Researcher: An arginine, held between two antibody aspartates, stands out at this site on the FAD assembly factor SdhE from a Deltaproteobacteria bacterium.

The target sequence is: MDEERDIIIKKIRFHASKRSSLELELVLNRFLDRCLESFDCDELLSVEKLLSVDDLELSKAIFRKKSPPVEMEHGLWQRILDSIYEDE

The starting antibody Fv is: VH: EVQLQQFGAELVKPGASVKISCKASGYTFIFQLYDWVKQSHGKSLEWIGDILAFNGDAVYNQKFKGKATLTVDKSSSTAYMELRSLTSEDTAIYYCARLYYWYLKHWGQGTSVTVSS VL: DIVMTQSPSSLSVSAGEKVTMSCKSSQSLYDDYYKKNYLAWYQQKPGQPPKLLISGASTRESGVPDRFTGSGSGTDFTLTISSVQAEDLAVYYCQNTYDEPYTFGAGTKLELK

The two are predicted to dock like this:
């Protein structure tokens, strides 16, 4: 249970750091640094599923502010989009 | 502070092209979408298209495909719009604007393009 | 393309009067996922670029006076100015921000007597 949580968190950090786009990686890491420690199990699974999406599709969804490419609660998705504007 | 700087006027001949600029400052340029909007004298606003700064991906209003080309220069934090094959119908003020979430929150002062007969 | 229809095309009123202007879209601008109407209102004073007044049909932007109120949902939207001031002389545009192309209405011109 807690060990599975730690495994999922490590997977999330790993896949976020392995994007081919530095811009996508930066925005994802802003989001994760802010939010990851507070996620419940459903949120962790949603994020893990999101990170399975390829860089082109995920970049379009994030930077063009589309609906998420996987099922995701709108509040969680909003927090990802907010990371675009974090330096303002 | 967020700013978009445009030059005020361009006088061009029919059949020529013009490239107008929109220089951004006060935020991370490469994460943002930049929209271009046409306003003919005494007329409404027309959305031309937008461009995502980090990869140059542009989406156009079908009405302006073949007329407008959107580009960015990341090193100078500048968005560009080129208008080709100019006619008197292209005489207008052209605005650049930065999309903030889903709305055009920050606008340049506009560039007046006049196509002389 | 989503057609945005504004009415009336112009209004001429005295300072202090209440004005209401309409914006109608040819299809719903309501997004079930975000629970938002993708409708913006802009004010354009003579010789100036448009200024964002209202986002999401009803959210007043920072620095916009309380006398400006956006309302409506789906296809029918309204901008109300509760007590018109001299500085409100402008053209007001609505914009579809739901789907490309992000079309504007033709505008409502507000004039003061």
């Amino acid at each position: 249970m807690d060990e599975e949580r730690d495994i999922i968190i490590k997977k999330i950090r790993f896949h976020a750091s392995k994007r081919s786009s530095l811009e996508l990686e930066l925005v994802l890491n802003r989001f994760l640094d802010r939010c990851l420690e507070s996620f419940d199990c459903d949120e962790l699974l949603s994020v893990e599923k999101l990170l399975s999406v390829d860089d082109l599709e995920l970049s379009k969804a994030i930077f063009r502010k589309k609906s998420p490419p996987v099922e995701m609660e709108h509040g969680l998705w909003q927090r990802i989009l907010d990371s675009i504007y974090e330096d303002e | 502070e967020v700013q978009l700087q445009q030059f005020g006027a361009e006088l061009v001949k029919p059949g020529a092209s013009v490239k107008i600029s929109c220089k951004a400052s006060g935020y991370t340029f490469i994460f943002q979408l930049y929209d271009w909007v046409k306003q003919s004298h005494g007329k409404s606003l027309e959305w031309i298209g937008d461009i995502l700064a980090f990869n140059g991906d542009a989406v156009y209003n079908q009405k302006f495909k073949g007329k407008a080309t959107l580009t960015v220069d990341k090193s100078s934090s500048t968005a560009y719009m080129e208008l080709r094959s100019l006619t008197s119908e292209d005489t207008a003020i052209y605005y650049c604007a930065r999309l903030y979430y889903w709305y055009l929150k920050h606008w340049g002062q506009g560039t007046s393009v006049t196509v002389s007969s | 393309d989503i057609v945005m229809t504004q009415s009336p095309s112009s209004l001429s009123v005295s300072a202090g009067e209440k004005v209401t202007m309409s914006c109608k879209s040819s299809q719903s601008l309501y997004d079930d996922y975000y629970k938002k109407n993708y409708l913006a209102w802009y004010q354009q004073k003579p010789g100036q670029p448009p200024k964002l007044l209202i986002s999401g049909a009803s959210t007043r932007e920072s620095g916009v006076p309380d006398r400006f109120t956006g309302s409506g949902s789906g296809t029918d939207f309204t901008l109300t100015i509760s007590s018109v001031q001299a500085e409100d002389l402008a053209v007001y545009y609505c914009q579809n921000t739901y789907d490309e192309p992000y079309t504007f209405g033709a505008g409502t011109k507000l004039e003061l007597k």

Modeller: The structures and binding effects, however plausible, are computed rather than measured. Binder residues carry HC or LC for heavy or light chain, numbered sequentially along each. Unlabelled residues, like that arginine, Arg64, are the target's.

Researcher: Might the HC D57W + HC L99F variant be expected to bind the target more poorly?

Modeller: Yes, poorer binding is expected. Tryptophan keeps HC Asp57's backbone hydrogen bond to Arg64 but loses its salt bridge, a likely cost. HC Leu99 only grazes the target, and phenylalanine finds no lasting contact there. The starting antibody remains the working design.

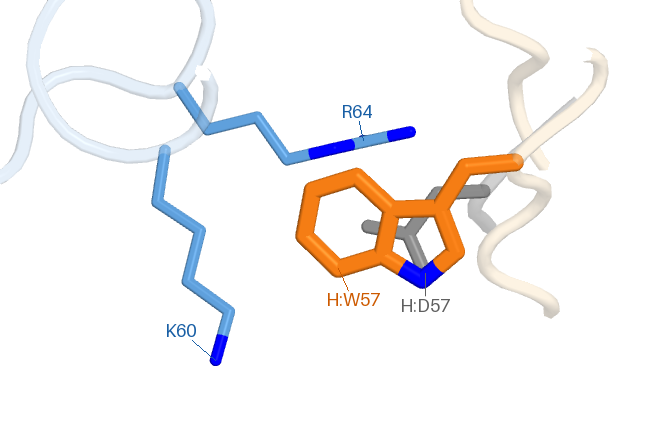
HC D57W near Lys60 and Arg64, with the old side chain gray, the new one orange and target residues blue. These views use one predicted model apiece and draw its polar contacts as dashes; the text goes by what most predictions agree on, which may be fewer bonds.

Researcher: Does HC L33E + HC D50R weaken or strengthen predicted binding?

Modeller: It weakens it. HC Glu33 replaces leucine's packing against Arg64 with salt bridges to Arg64 and Lys66. However, HC Arg50 gives up aspartate's bridge and puts a positive charge near Arg64, which may outweigh those gains.

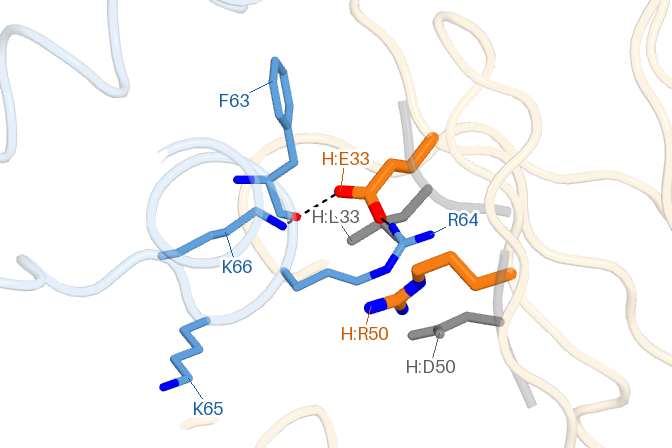
HC L33E + HC D50R beside Phe63, Arg64, Lys65 and Lys66.

Researcher: Could you help me understand how HC F31Y + HC L99I affects recognition?

Modeller: Recognition is predicted to suffer. HC Phe31, in CDR-H1, lies against Glu23, Leu26, Val27, Arg30, Phe63 and Ile84. Tyrosine keeps only Val27, suggesting that its hydroxyl fits this largely nonpolar patch poorly. HC Ile99, like leucine, remains peripheral.

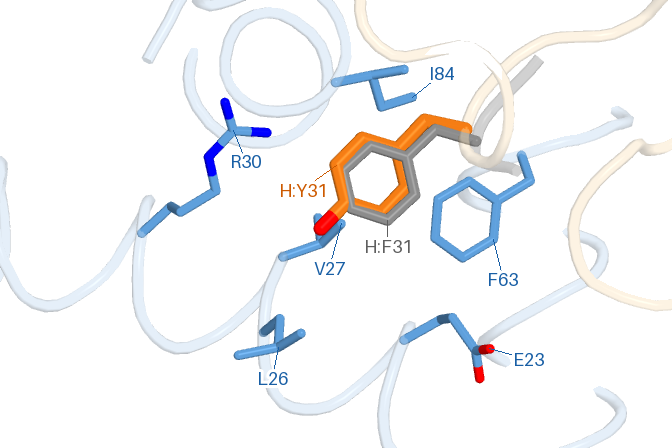
HC F31Y among Glu23, Leu26, Val27, Arg30, Phe63 and Ile84.

Researcher: Is HC L33I + LC Y34F expected to be affinity-enhancing or affinity-reducing?

Modeller: It is expected to be enhancing, and both mutations enter the working design. HC Ile33 preserves the packing against Arg64. In CDR-L1, LC Phe34 sheds tyrosine's hydrogen bonds to Trp77 and the Lys66 backbone, but rests against Lys66 and Ser67 as well as Trp77 and Leu81. Broader packing may repay the lost bonds, though either mutation could be responsible.

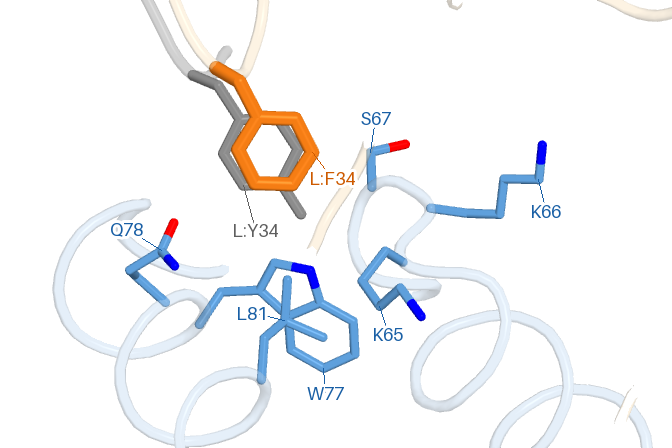
LC Y34F beside Lys66, Ser67, Trp77 and Leu81.

Researcher: Is HC Y101F + LC Y102F expected to increase affinity?

Modeller: No, a large decrease is expected, with no reliable bound structure. HC Tyr101, in CDR-H3, hydrogen-bonds to Asp82, whereas LC Tyr102 merely brushes Lys66. That makes the missing HC hydroxyl the likelier cause.

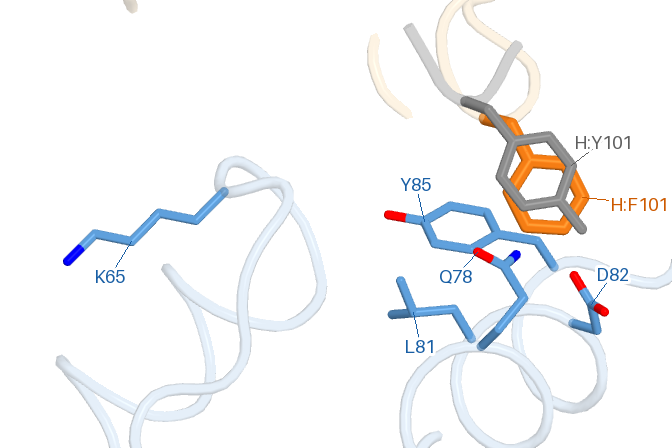
HC Y101F near Leu81, Asp82 and Tyr85.

Researcher: Might HC Q32N + HC L52A be expected to bind more poorly?

Modeller: Yes, much poorer binding is expected. Both side chains shorten, largely giving up HC Gln32's packing against Tyr85 and HC Leu52's against Phe63. HC Thr28 also loses hydrogen bonds, so the disturbance seems to spread along CDR-H1.

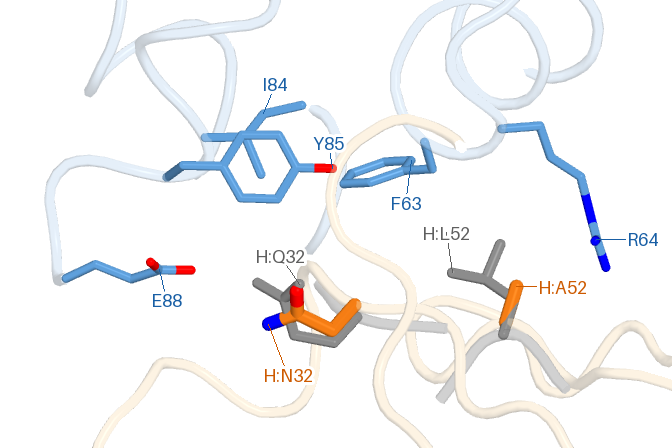
HC Q32N + HC L52A with Phe63, Arg64 and Tyr85.

Researcher: Does HC F31Y + HC L99V weaken or strengthen binding?

Modeller: It weakens predicted binding greatly. HC Tyr31 retains only Val27 and Phe63 from phenylalanine's patch, while HC Val99 stays marginal. The hydroxyl is again suspect, although both tyrosine variants also replace HC Leu99, which might support CDR-H3.

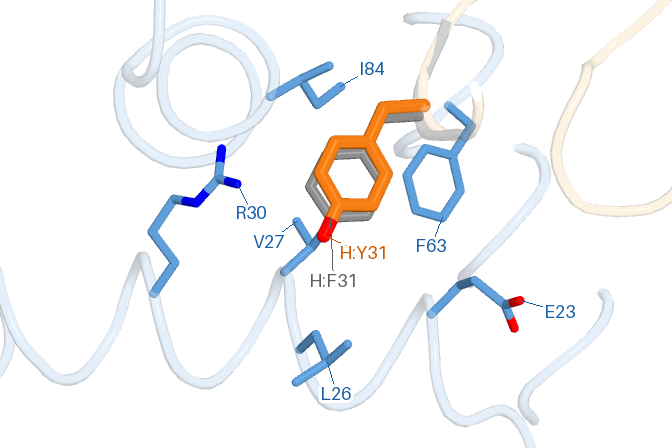
HC F31Y with Leu26, Val27, Phe63 and Ile84.

Researcher: I wonder what HC W102Q + LC F34Q does to recognition.

Modeller: Predicted recognition suffers badly, and the antibody cannot be placed with confidence. In the working design, HC Trp102 lies against Lys65 and hydrogen-bonds to its backbone, while LC Phe34 covers Trp77 and Leu81. Flexible, polar glutamines probably cannot replace those broad rings.

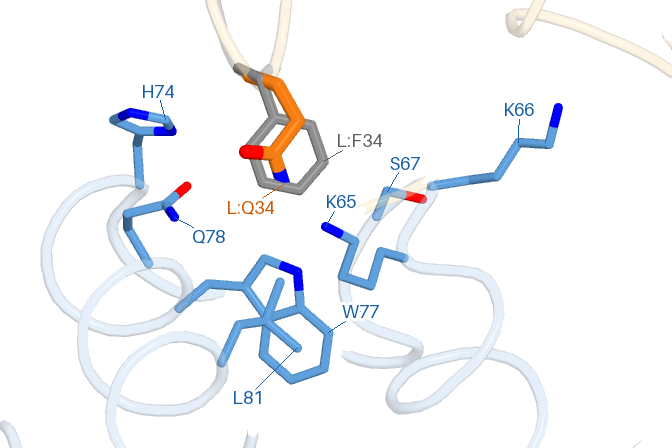
LC F34Q near Lys66, Ser67, Trp77 and Leu81.

Researcher: Is HC Q32K + HC I33D expected to enhance or reduce affinity?

Modeller: It is expected to reduce it sharply. The old residues meet Tyr85 and Arg64 respectively, and neither replacement holds a steady contact. Even aspartate forms no bridge to Arg64. Charges are costly to remove from water unless they pair well, which may be the trouble here.

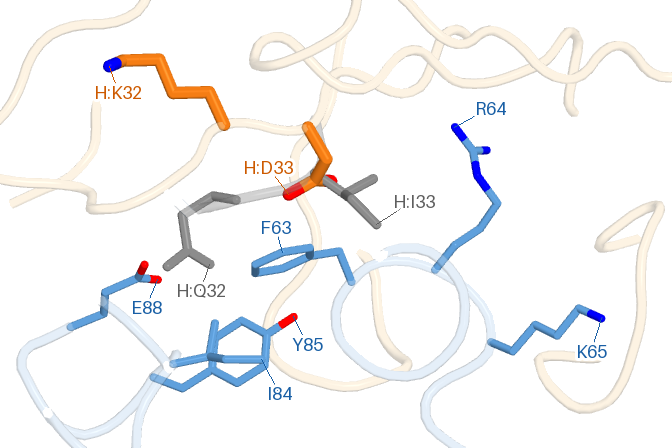
HC Q32K + HC I33D near Arg64, Tyr85 and Glu88.

Researcher: Is HC F54Y + HC W102V expected to increase affinity?

Modeller: No, a steep decrease is expected, and the new contacts are uncertain. Valine lacks the ring and side-chain donor that HC Trp102 offers Lys65. Tyrosine adds a hydroxyl where HC Phe54, in CDR-H2, meets Glu23 and Phe63. Either change could hurt.

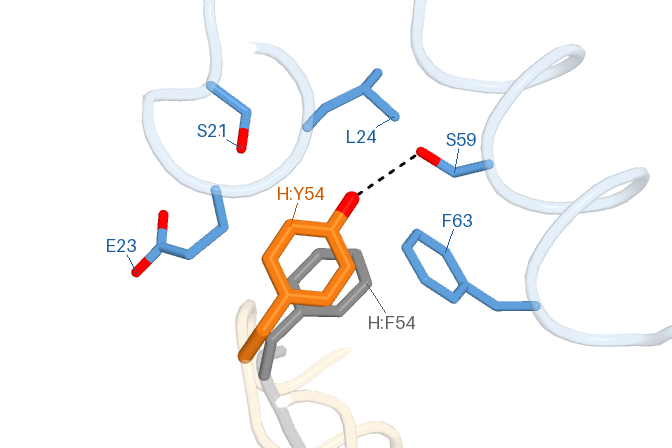
HC F54Y beside Glu23, Ser59 and Phe63.

Researcher: Might HC T28S + HC W102G be expected to bind more poorly?

Modeller: Yes, far poorer binding is expected, without a dependable model of the complex. Serine could in principle keep HC Thr28's hydrogen bonds to Arg30 and Asp87. Glycine removes the tryptophan side chain entirely and may loosen CDR-H3, making it the stronger suspect.

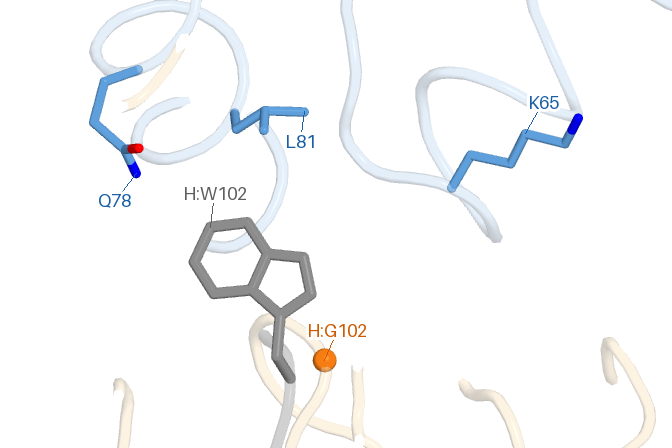
HC W102G near Lys65, Gln78 and Leu81.

Researcher: Does HC F54L + HC D57N weaken or strengthen binding?

Modeller: It weakens modelled binding severely, leaving the geometry unresolved. Leucine offers Glu23 and Phe63 less surface than phenylalanine, and neutral asparagine cannot form HC Asp57's salt bridge to Arg64. Together with the HC D57W step, this suggests that the charge matters.

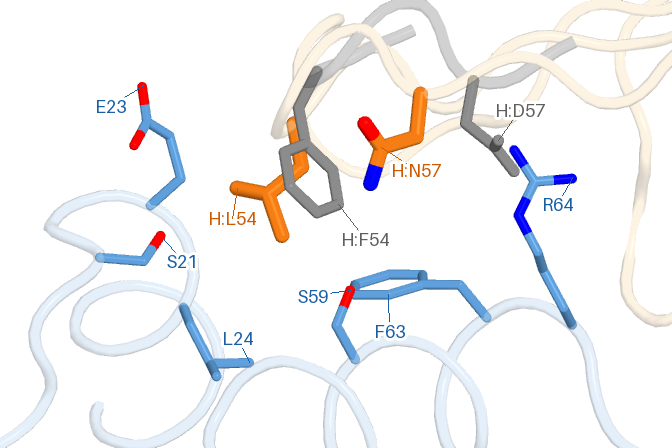
HC F54L + HC D57N with Glu23, Phe63 and Arg64.

Researcher: Could you explain the effect of HC F31K + HC Y100T on recognition?

Modeller: Recognition is expected to suffer heavily, and no trustworthy arrangement emerges. Lysine would bring a charge to HC Phe31's mostly nonpolar patch, near the positive Arg30. Threonine is probably too small to reproduce HC Tyr100's packing against Tyr85.

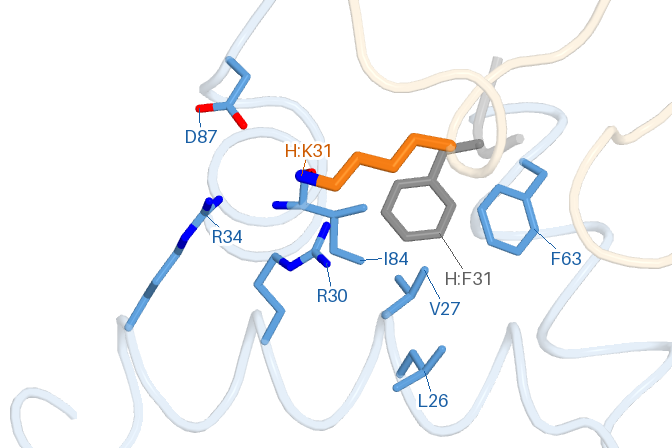
HC F31K among Leu26, Val27, Arg30, Phe63 and Ile84.

Researcher: Is HC Y27R + LC Y33L expected to be affinity-enhancing or affinity-reducing?

Modeller: It is expected to be strongly reducing. HC Arg27 loses tyrosine's contact with Glu88 and forms no salt bridge in return. LC Tyr33 spans Ser67, Pro68, His74 and Trp77, hydrogen-bonding to the Met72 and His74 backbones. Leucine, with neither ring nor hydroxyl, keeps only the packing against His74.

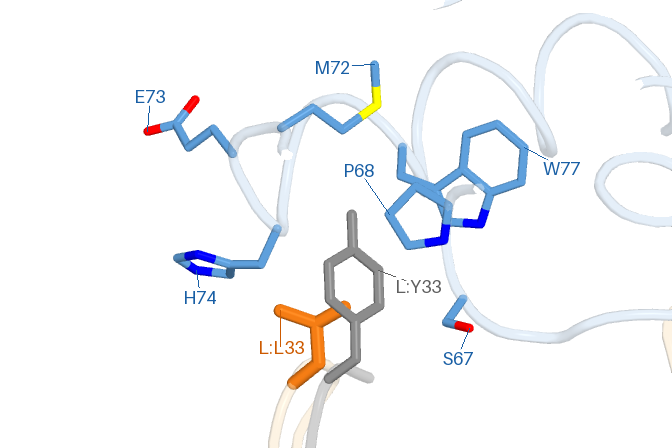
LC Y33L beside Ser67, Pro68, Met72, His74 and Trp77.

Researcher: Is HC I30T + HC F54M expected to increase affinity?

Modeller: Yes, an increase is expected, and both join the working design. HC Thr30 keeps isoleucine's packing against Glu23 and adds a hydrogen bond, a natural pairing of hydroxyl and carboxylate. Flexible HC Met54 preserves phenylalanine's contacts with Glu23 and Phe63. The new bond may explain the gain, but methionine could contribute too.

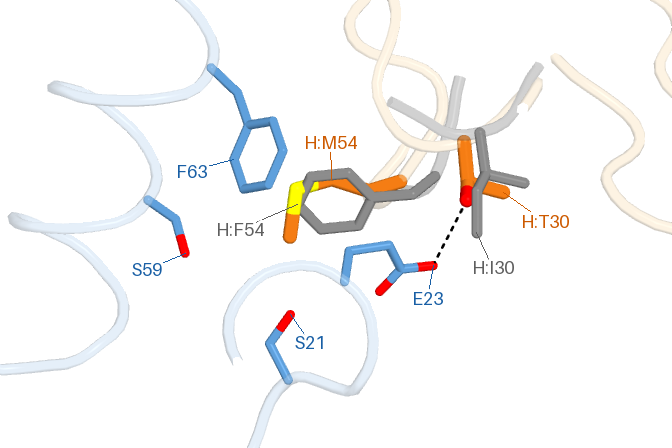
HC I30T + HC F54M near Ser21, Glu23, Ser59 and Phe63.

Researcher: Might HC F31L + HC Q32H be expected to bind more poorly?

Modeller: No, it is predicted to bind better, so both are kept. HC Leu31 stays nonpolar and retains Glu23, Leu26, Val27 and Phe63, while releasing Arg30 and Ile84. HC His32 meets Tyr85 as glutamine does. Its ring may fit there better, but the contacts alone do not explain the improvement.

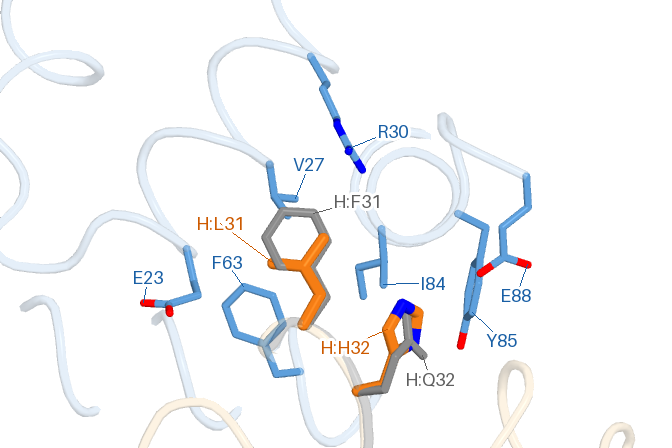
HC F31L + HC Q32H with Glu23, Val27, Phe63 and Tyr85.

Researcher: Which design is best overall?

Modeller: The one carrying HC I30T + HC F31L + HC Q32H + HC L33I + HC F54M + LC Y34F. It is predicted to bind far better than the starting antibody, with a confidently modelled interface.

Its sequence is: VH: EVQLQQFGAELVKPGASVKISCKASGYTFTLHIYDWVKQSHGKSLEWIGDILAMNGDAVYNQKFKGKATLTVDKSSSTAYMELRSLTSEDTAIYYCARLYYWYLKHWGQGTSVTVSS VL: DIVMTQSPSSLSVSAGEKVTMSCKSSQSLYDDYFKKNYLAWYQQKPGQPPKLLISGASTRESGVPDRFTGSGSGTDFTLTISSVQAEDLAVYYCQNTYDEPYTFGAGTKLELK

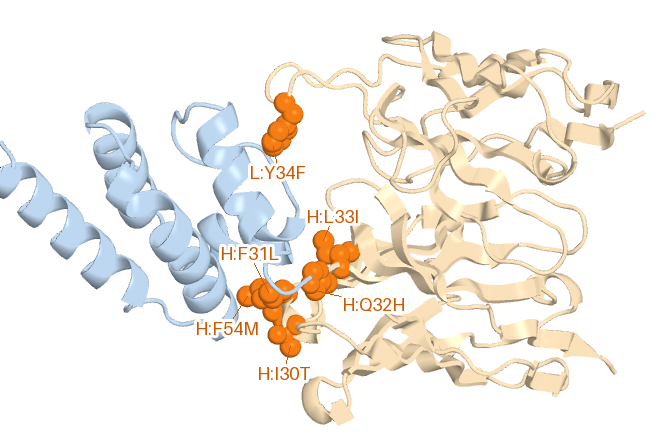
The final complex, with the target pale blue, the binder pale orange and side chains that differ from the start as orange spheres.

Researcher: What does this target want from a binder?

Modeller: Mutations come in pairs here, so individual preferences are inferences. The predictions favor negative charges from HC Asp50 and HC Asp57 around Arg64, with nonpolar HC Ile33 alongside. Around Phe63 they favor hydrophobic HC Leu31, HC Leu52 and HC Met54, with HC Thr30 offering a hydroxyl to nearby Glu23.

Rings carry much of the rest: HC His32 and HC Tyr100 against Tyr85, HC Trp102 against Lys65, and LC Phe34 against Trp77 and Leu81. HC Tyr101 and LC Tyr33 combine packing with hydrogen bonds, to Asp82 and the target backbone respectively. HC Thr28 and HC Arg98 hold the acidic tail at Asp87 and Glu88.

The predictions disfavor removing the charges paired with Arg64, putting tyrosine or lysine at HC position 31, charging HC positions 32 and 33, or shrinking HC Leu52, HC Trp102 or LC Tyr33.